# Fitting a nanobody to a response regulator

A protein surface that mixes oily and charged groups sets a binder two problems at once. Nonpolar side chains have to be covered closely enough to exclude water, while any polar group buried along with them needs a new partner. The target here, a response regulator from Pseudomonadota (possibly just one domain of it), offered such a mixture across its helices, strands and loops.

Target sequence: VMTRVLIIEDEESYREATAFMLRKEGFEVNTAANGADGLEIYSHNGADIVLLDLMMPGLPGTEVCRQLRQRG

The binder was a 125-residue nanobody, a single antibody domain whose framework carries the loops CDR1, CDR2 and CDR3.

Starting design: QVQLVESGGGSVQAGGSLRLSCAASGYTLSNFIIGWFRQAPGKEREGVAALSTRSGSTYYADSVKGRFTVSLDNAKNTVYLQMNSLKPEDTALYYCAALNLLGGGGIEIKEFEYWGQGTQVTVSA

A model of the two together, with the target as the first chain:
């Protein structure tokens, strides 16, 4: 069973580099450019690990973290 | 706790080479992704290269592919970034960072946990 990772990161090159490396390590990876999209993906696909940039603009990473914990 | 220290930065003319080091202390680098990132003033931070200490797999951004090589020296607990054929657009503050690949069950909130202070690379035309 593949471990599912959700990356929530607004920086495209950082997001894509991390996703690429994790997929090569055998993880199933979904990505989102912002917290709202990340929460949507989590609701549909679930995740075992969430990599979250706490300094994202818009919905603060701390609020994204709180909402993920409520759903999980 | 794990501390990462970058070194090897400096000034070179275009076409030159530098080798950056990312030395870890406190823990042996195993089961980590070690990433090299850079940020020029007024620009967004970007990923440059990465190496898995678990599998040896590597990543290179298109802008550096063929010019930069990342490698690991387990005995020295150090990851290197060999930068060849340097261009003025490679000028930036370079950081290394570590992401632990070991996870538990359930939902975990993770990000790159450890970052160095950065080492400056300046490439003159």
């Amino acid at each position: 069973v593949m471990t599912r990772v959700l990356i929530i990161e607004d920086e495209e090159s950082y997001r894509e580099a991390t996703a690429f490396m994790l997929r090569k390590e055998g993880f199933e990876v979904n990505t989102a450019a912002n917290g709202a999209d990340g929460l949507e993906i989590y609701s549909h696909n679930g995740a075992d690990i969430v990599l979250l940039d706490l300094m994202m603009p818009g919905l603060p990473g701390t609020e994204v973290c709180r909402q993920l914990r409520q759903r999980g | 706790q794990v501390q990462l220290v970058e070194s090897g930065g400096g000034s070179v003319q275009a076409g030159g080479s530098l080798r950056l080091s990312c030395a870890a202390s406190g823990y042996t680098l195993s089961n980590f992704i070690i990433g090299w990132f850079r940020q020029a003033p007024g620009k967004e931070r970007e990923g440059v290269a990465a190496l898995s200490t678990r599998s040896g797999s590597t990543y290179y951004a298109d802008s550096v592919k063929g010019r930069f090589t990342v490698s690991l020296d387990n005995a020295k607990n150090t990851v290197y970034l060999q930068m060849n054929s340097l261009k003025p657009e490679d000028t930036a503050l370079y950081y290394c960072a570590a992401l632990n690949l070991l996870g538990g069950g359930g939902i975990e909130i993770k990000e790159f946990e450890y970052w160095g202070q950065g080492t400056q690379v300046t490439v003159s035309a």

Residues are numbered sequentially along each chain, without an antibody numbering scheme. Every structure and every change in binding came from prediction, and none was measured. Each mutant was made from the running best and compared with it, beginning with the starting design, which the model could not place confidently on the target.

## 1. S55G

S55G, in CDR2, scored level with the starting design. Removing the serine side chain should give the loop more freedom, but neither version had a reliable placement, so there were no contacts to compare. The starting design remained the running best.

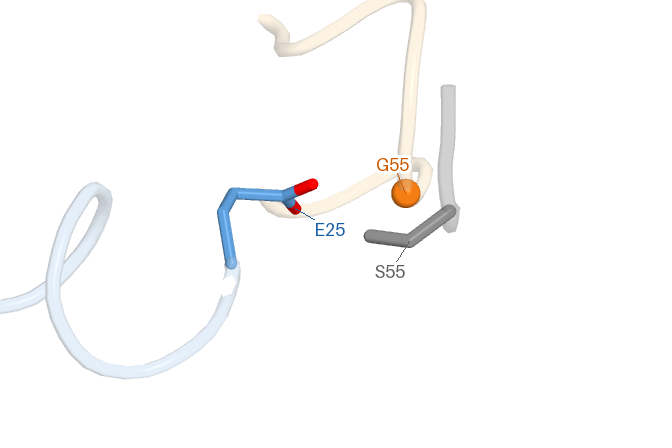
Close-up of S55G near target E25, with the old side chain in gray, the new one in orange and target residues in blue. In every panel, a dashed line is a polar contact in that particular model; the text goes by what most predictions agree on, which may be fewer bonds.

## 2. E108R

E108R, in CDR3, was a far better predicted binder and became the running best. A credible complex emerged, in which R108 lay against target I49 and L51 and made backbone hydrogen bonds with target V50 and L52, much as neighbouring strands pair in a sheet.

Reversing the charge may have eased the approach to an acidic target, while arginine's long aliphatic stem could cover nonpolar side chains. R108 itself showed no salt bridge, so the charge argument is only an inference.

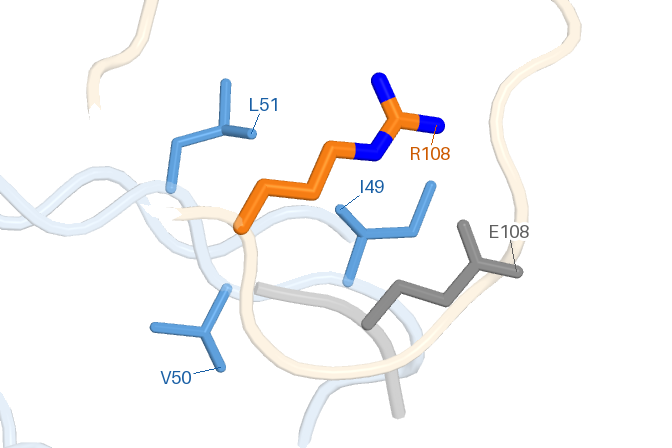
E108R with target I49, V50 and L51, the old binder overlaid on the new pose.

## 3. A50L

A50L, in CDR2, scored above the running best and replaced it. Alanine had touched only target M21, whereas leucine reached both A17 and M21, plausibly filling a gap against that helix. Framework R45 also gained a salt bridge, a backbone hydrogen bond and packing with target E11, so the benefit may have extended beyond the mutated site.

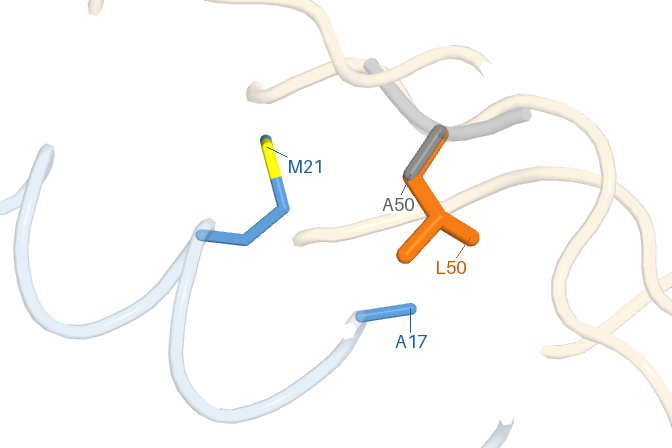
A50L beside target A17 and M21.

## 4. L50I

With L50I the binder was far less likely to bind, by the model, and the mutation was dropped. Leucine had covered target A17 and M21, but its isomer left no dependable pose. Isoleucine branches at the beta carbon, next to the backbone, which suggests that shape mattered here as well as hydrophobicity.

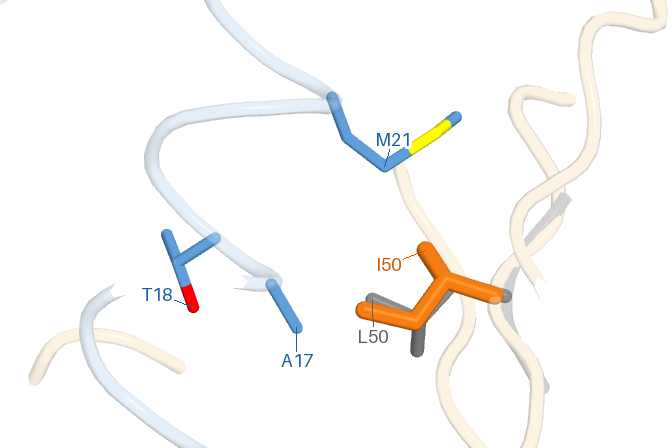
L50I with target A17, T18 and M21.

## 5. I33T

The CDR1 mutation I33T was far inferior by the score and was not kept. I33 had rested on target M21 and L22, and with threonine the model no longer settled on a complex. Threonine is smaller and carries a hydroxyl, probably a poor match for two oily side chains with no good hydrogen bond to offer.

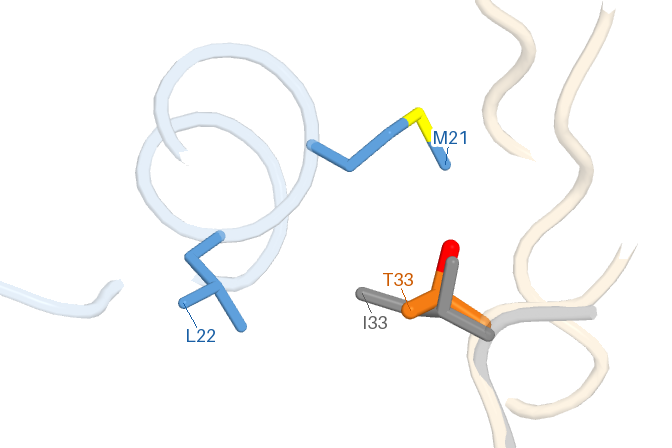
I33T next to target M21 and L22.

## 6. G106Q and I109L

Together, G106Q and I109L in CDR3 scored about the same as the running best, which stayed in place. G106 had made backbone hydrogen bonds with target D48 and V50. Glutamine kept the V50 bond, lost the one to D48 and added a hydrogen bond to target Y42. L109 retained isoleucine's contact with target L54 and also reached C65. These exchanges may have balanced, or each may have mattered little.

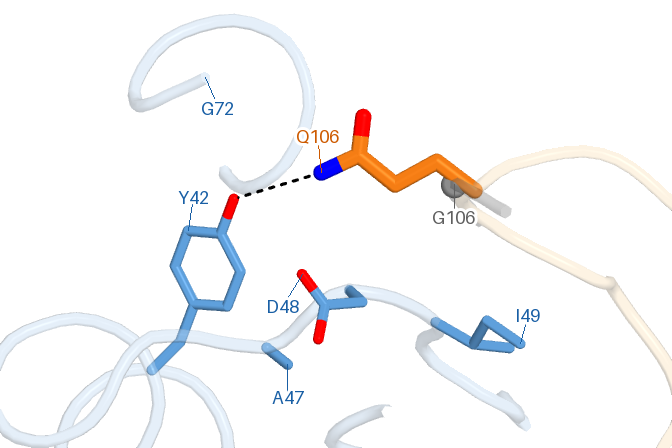
G106Q among target Y42, A47, D48, I49 and G72.

## 7. S52N and Y59D

Combining S52N and Y59D in CDR2 gave a much poorer predicted binder, which was discarded. Binder S52 had hydrogen-bonded to target E25, and Y59 had spread across target A17, F20 and M21. The mutant had no trustworthy placement. Asparagine might have disturbed the polar contact, and aspartate would be a poor cover for a nonpolar patch, but this pair could not separate the two effects.

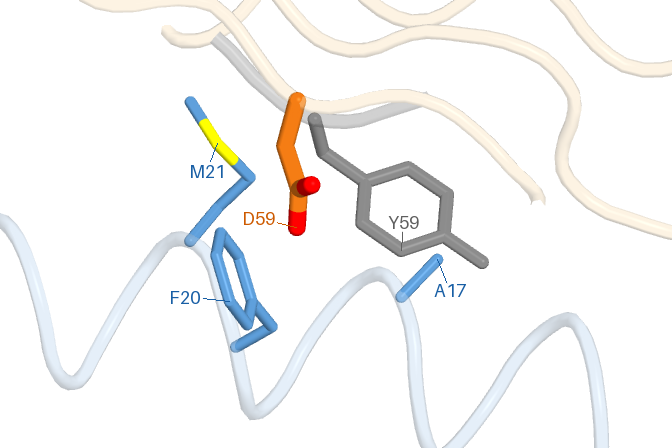
Y59D with target A17, F20 and M21, the mutant overlaid on the earlier design's pose.

## 8. I107Q

I107Q, in CDR3, scored below the running best and was set aside. Isoleucine had nestled among target L52, C65, L68 and R69, whereas glutamine only grazed target D48 and I49. Binder G106 lost both backbone hydrogen bonds and R108 lost its packing on target L51, although R45 gained a salt bridge with target D53. A hydrophobic side chain at 107 seemed to anchor the surrounding loop.

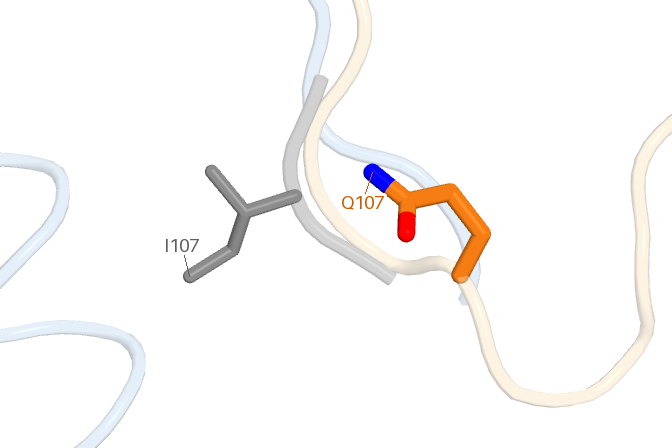
I107Q, with the old binder overlaid on the new pose and no target residue near enough to draw.

## 9. L51I

L51I, in the binder's CDR2, left the score essentially unchanged and was not adopted. Both side chains merely brushed target M21. Elsewhere, binder R54 gained packing on target E25 and E111 lost it on target I7. The swap that had been so costly at position 50 was tolerated one residue along, presumably because this side chain contributed little to the interface.

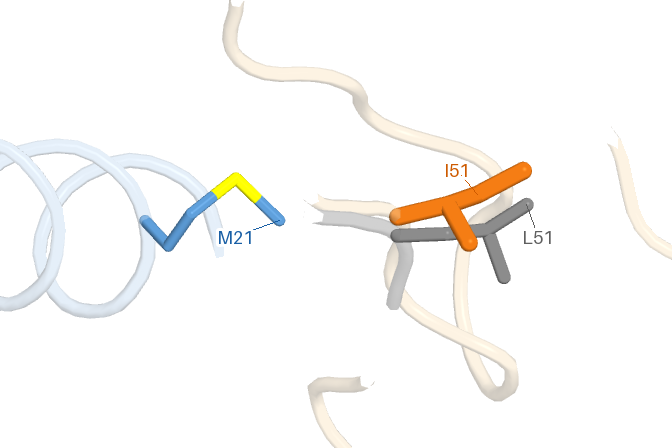
Binder mutation L51I near target M21.

## 10. S52N and R54F

The CDR2 pair S52N and R54F scored far below the running best and was rejected. Both original residues had held target E25, serine through a hydrogen bond and arginine through a salt bridge and a hydrogen bond to its backbone. No convincing complex remained. Phenylalanine cannot supply arginine's polar interactions, but with S52N also present, its share of the loss was unknown.

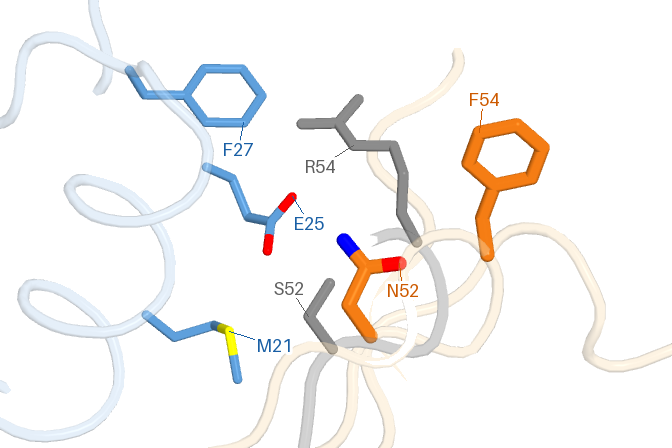
S52N and R54F with target M21, E25 and F27.

## 11. G106H and R108F

G106H with R108F, both in CDR3, was inferior by the score, so the running best stood. H106 made only glancing contact with target D48 and I49, without glycine's backbone hydrogen bonds. F108 still lay on target I49 and L51 but lacked the backbone bonds to target V50 and L52. Contacts from binder I107 to target C65 and from E111 to target I7 also disappeared. One or both rings may have pushed the loop out of alignment with the strand.

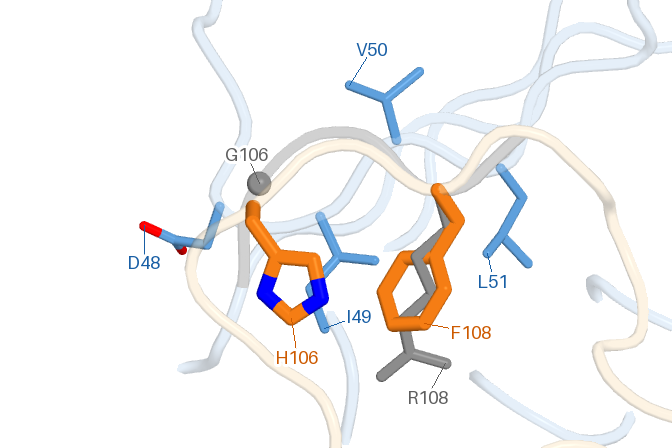
R108F and G106H alongside target D48, I49, V50 and L51.

## 12. R108P

By the model, R108P was much less likely to bind, and it went no further. Proline kept a backbone hydrogen bond with target V50 but lost the one with L52 and the packing on I49 and L51. Binder G106 lost its backbone bonds too, and I107 slipped off target C65. New contacts from binder R45, S52 and L99 did not compensate. Proline has no amide hydrogen and restricts the backbone, both likely obstacles to strand pairing.

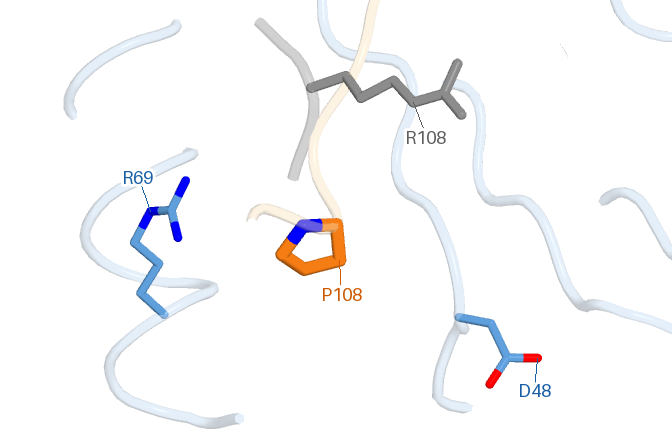
R108P with target D48 and R69, the old binder overlaid on the new pose.

## 13. L50V

L50V was a far poorer predicted binder, so leucine was retained. Valine touched target M21 but fell short of A17, and binder R45 lost its interactions with target E11. Binder S57 picked up contact with M21, while E44 came close to target D10, pairing two negative charges. Like isoleucine, valine is beta-branched, and it appeared unable to reproduce leucine's fit.

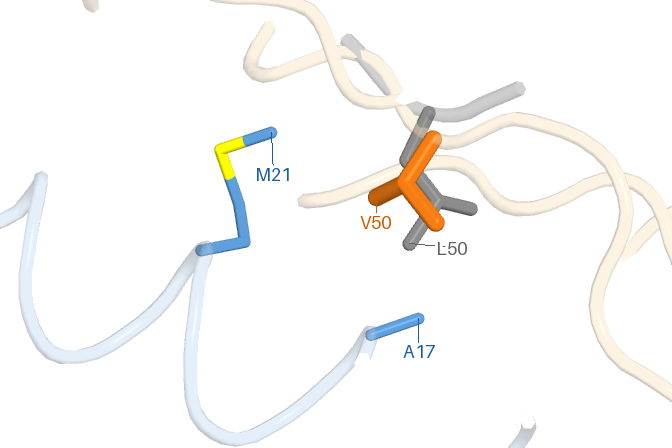
L50V beside target A17 and M21.

## 14. I109Y

I109Y, in CDR3, was neither superior nor inferior by the score and was not carried forward. Tyrosine preserved the contact with target L54, added packing on C65 and hydrogen-bonded to R69. The contacts do not explain why these additions brought no gain, but the position evidently had room for a larger side chain.

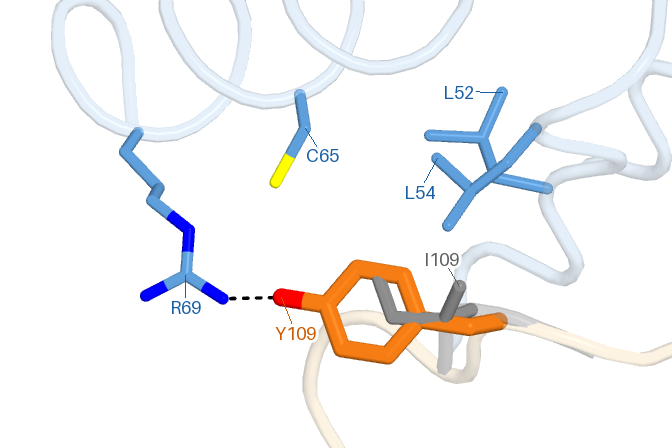
I109Y among target L52, L54, C65 and R69.

## 15. G106Q and E111V

The CDR3 combination of G106Q and E111V was superior by the score and became the running best. Q106 again traded the backbone bond with target D48 for a hydrogen bond to Y42, keeping the bond with target V50. E111 had sat against target I7, Y14 and L51, with its negative charge close to target E9. Valine kept the first three contacts, added T18 and removed the like-charge pairing. Binder R45 also gained a salt bridge with target D53.

Relief of repulsion in a largely nonpolar setting is a plausible explanation, especially as G106Q had brought no gain alongside I109L. Neither mutation was tested alone, however, so the credit belongs to the pair.

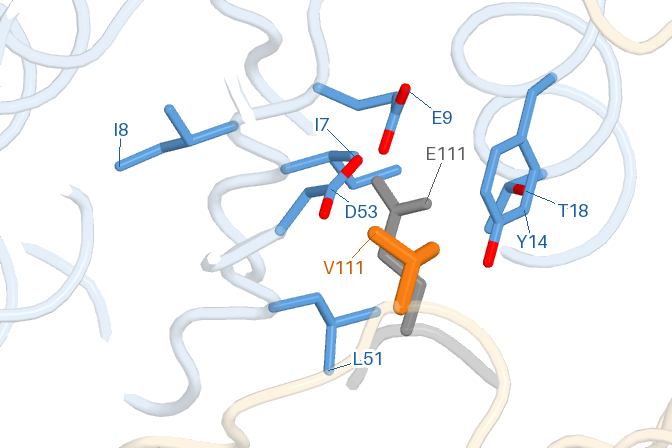
E111V with target I7, I8, E9, Y14, T18, L51 and D53.

## 16. S52Q and F112L

S52Q in CDR2, together with F112L in CDR3, scored far below the new running best, and both were dropped. Binder S52 had hydrogen-bonded to target E25, while F112 had covered target Y14 and T18 and made a backbone hydrogen bond to Y14. The model could not position the mutant with confidence. Glutamine may have been too long, leucine may have lacked the ring's broad surface, or both.

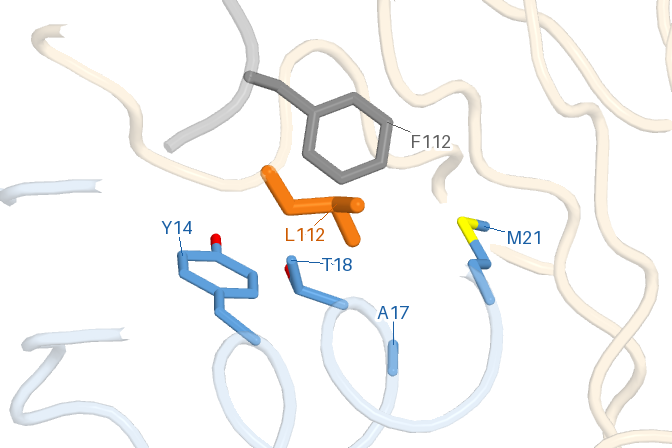
F112L with target Y14, A17, T18 and M21.

## 17. S52W and R54Y

A much poorer predicted binder resulted from S52W with R54Y in CDR2, leaving the running best unchanged. The hydrogen bonds, packing and salt bridge that S52 and R54 had made with target E25 gave way to an uncertain pose. The aromatic pair added bulk and removed a positive charge, and either could have upset the fit around the glutamate.

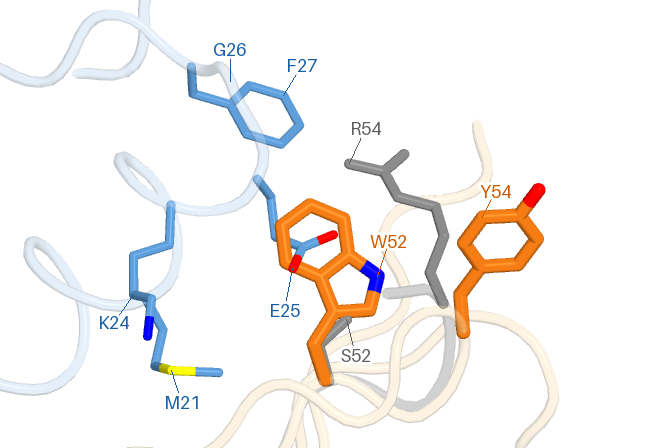
S52W and R54Y with target M21, K24, E25, G26 and F27, the mutant overlaid on the earlier design's pose.

## 18. L50H

L50H proved far inferior by the score and was abandoned. Histidine contacted target M21 but not A17. Binder E44 lost its packing on target E11, and R45 lost its salt bridge with E9 and backbone hydrogen bond to E11. A flat, polar ring probably suited this spot poorly. Of the residues tried here, only leucine was seen to span both A17 and M21.

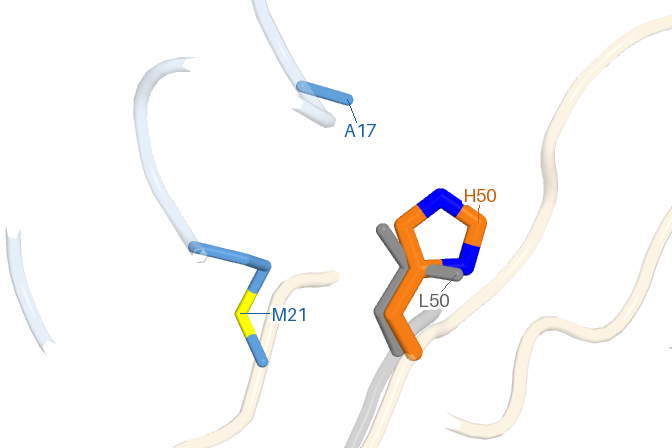
L50H beside target A17 and M21.

## 19. S52N

On its own, S52N made binding far less likely, by the model, and was not kept. Serine's hydrogen bond to target E25 was lost along with any reliable pose. Asparagine can also donate hydrogen bonds, so serine's small size or hydroxyl geometry was probably what counted. This mutation could have accounted for the losses in mutants 7 and 10, which leaves the effects of Y59D and R54F unresolved.

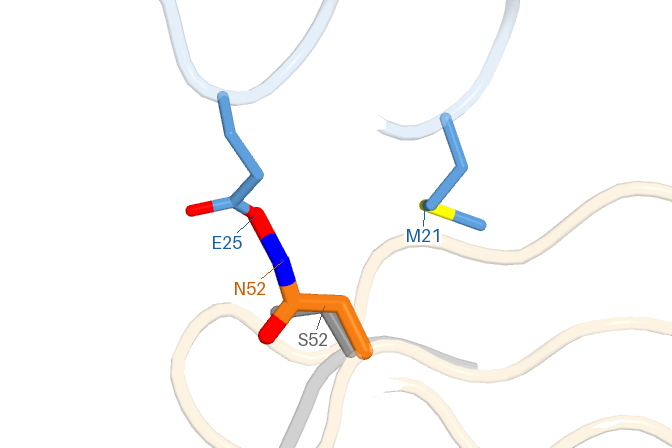
S52N with target M21 and E25.

## What the predictions favor at this site

The overall best was mutant 15, carrying A50L, G106Q, E108R and E111V. It scored far above the starting design, although its predicted interface was only moderately confident.

Final design: QVQLVESGGGSVQAGGSLRLSCAASGYTLSNFIIGWFRQAPGKEREGVALLSTRSGSTYYADSVKGRFTVSLDNAKNTVYLQMNSLKPEDTALYYCAALNLLGGGQIRIKVFEYWGQGTQVTVSA

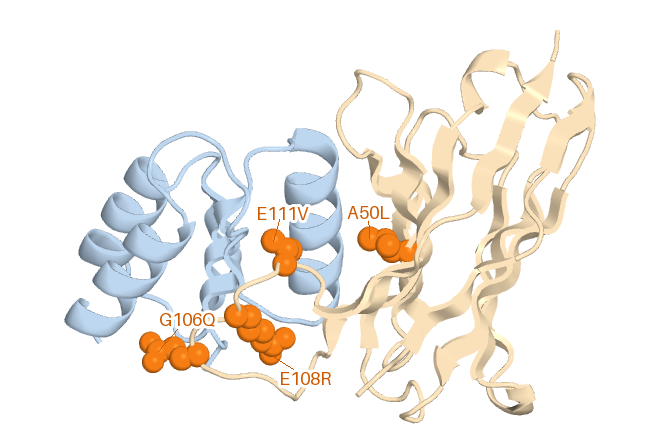
The whole final complex, with the target in pale blue, the binder in pale orange and the side chains that differ from the start as orange spheres.

The predictions favor a CDR3 that pairs its backbone with target V50 and L52, here through Q106, R108 and K110. They favor arginine at 108 and a hydrophobic anchor at 107, against target C65, L68 and R69. Valine at 111 suited the surface around target I7, Y14 and L51, though its support came only with Q106. Position 109 was permissive, accepting isoleucine, leucine or tyrosine.

On the helix bearing target M21, the model favors nonpolar side chains of the proper shape, namely isoleucine at binder 33 and leucine at 50, and a small serine at 52 for target E25. Binder R54 also engaged E25, Y59 and F112 provided aromatic cover, and framework R45 met target E9, E11 and D53, but none of these was mutated alone.

The predictions argue against glutamate or proline at 108, polar replacements at 33 and 107, beta-branched residues or histidine at 50, and enlarging the serine at 52.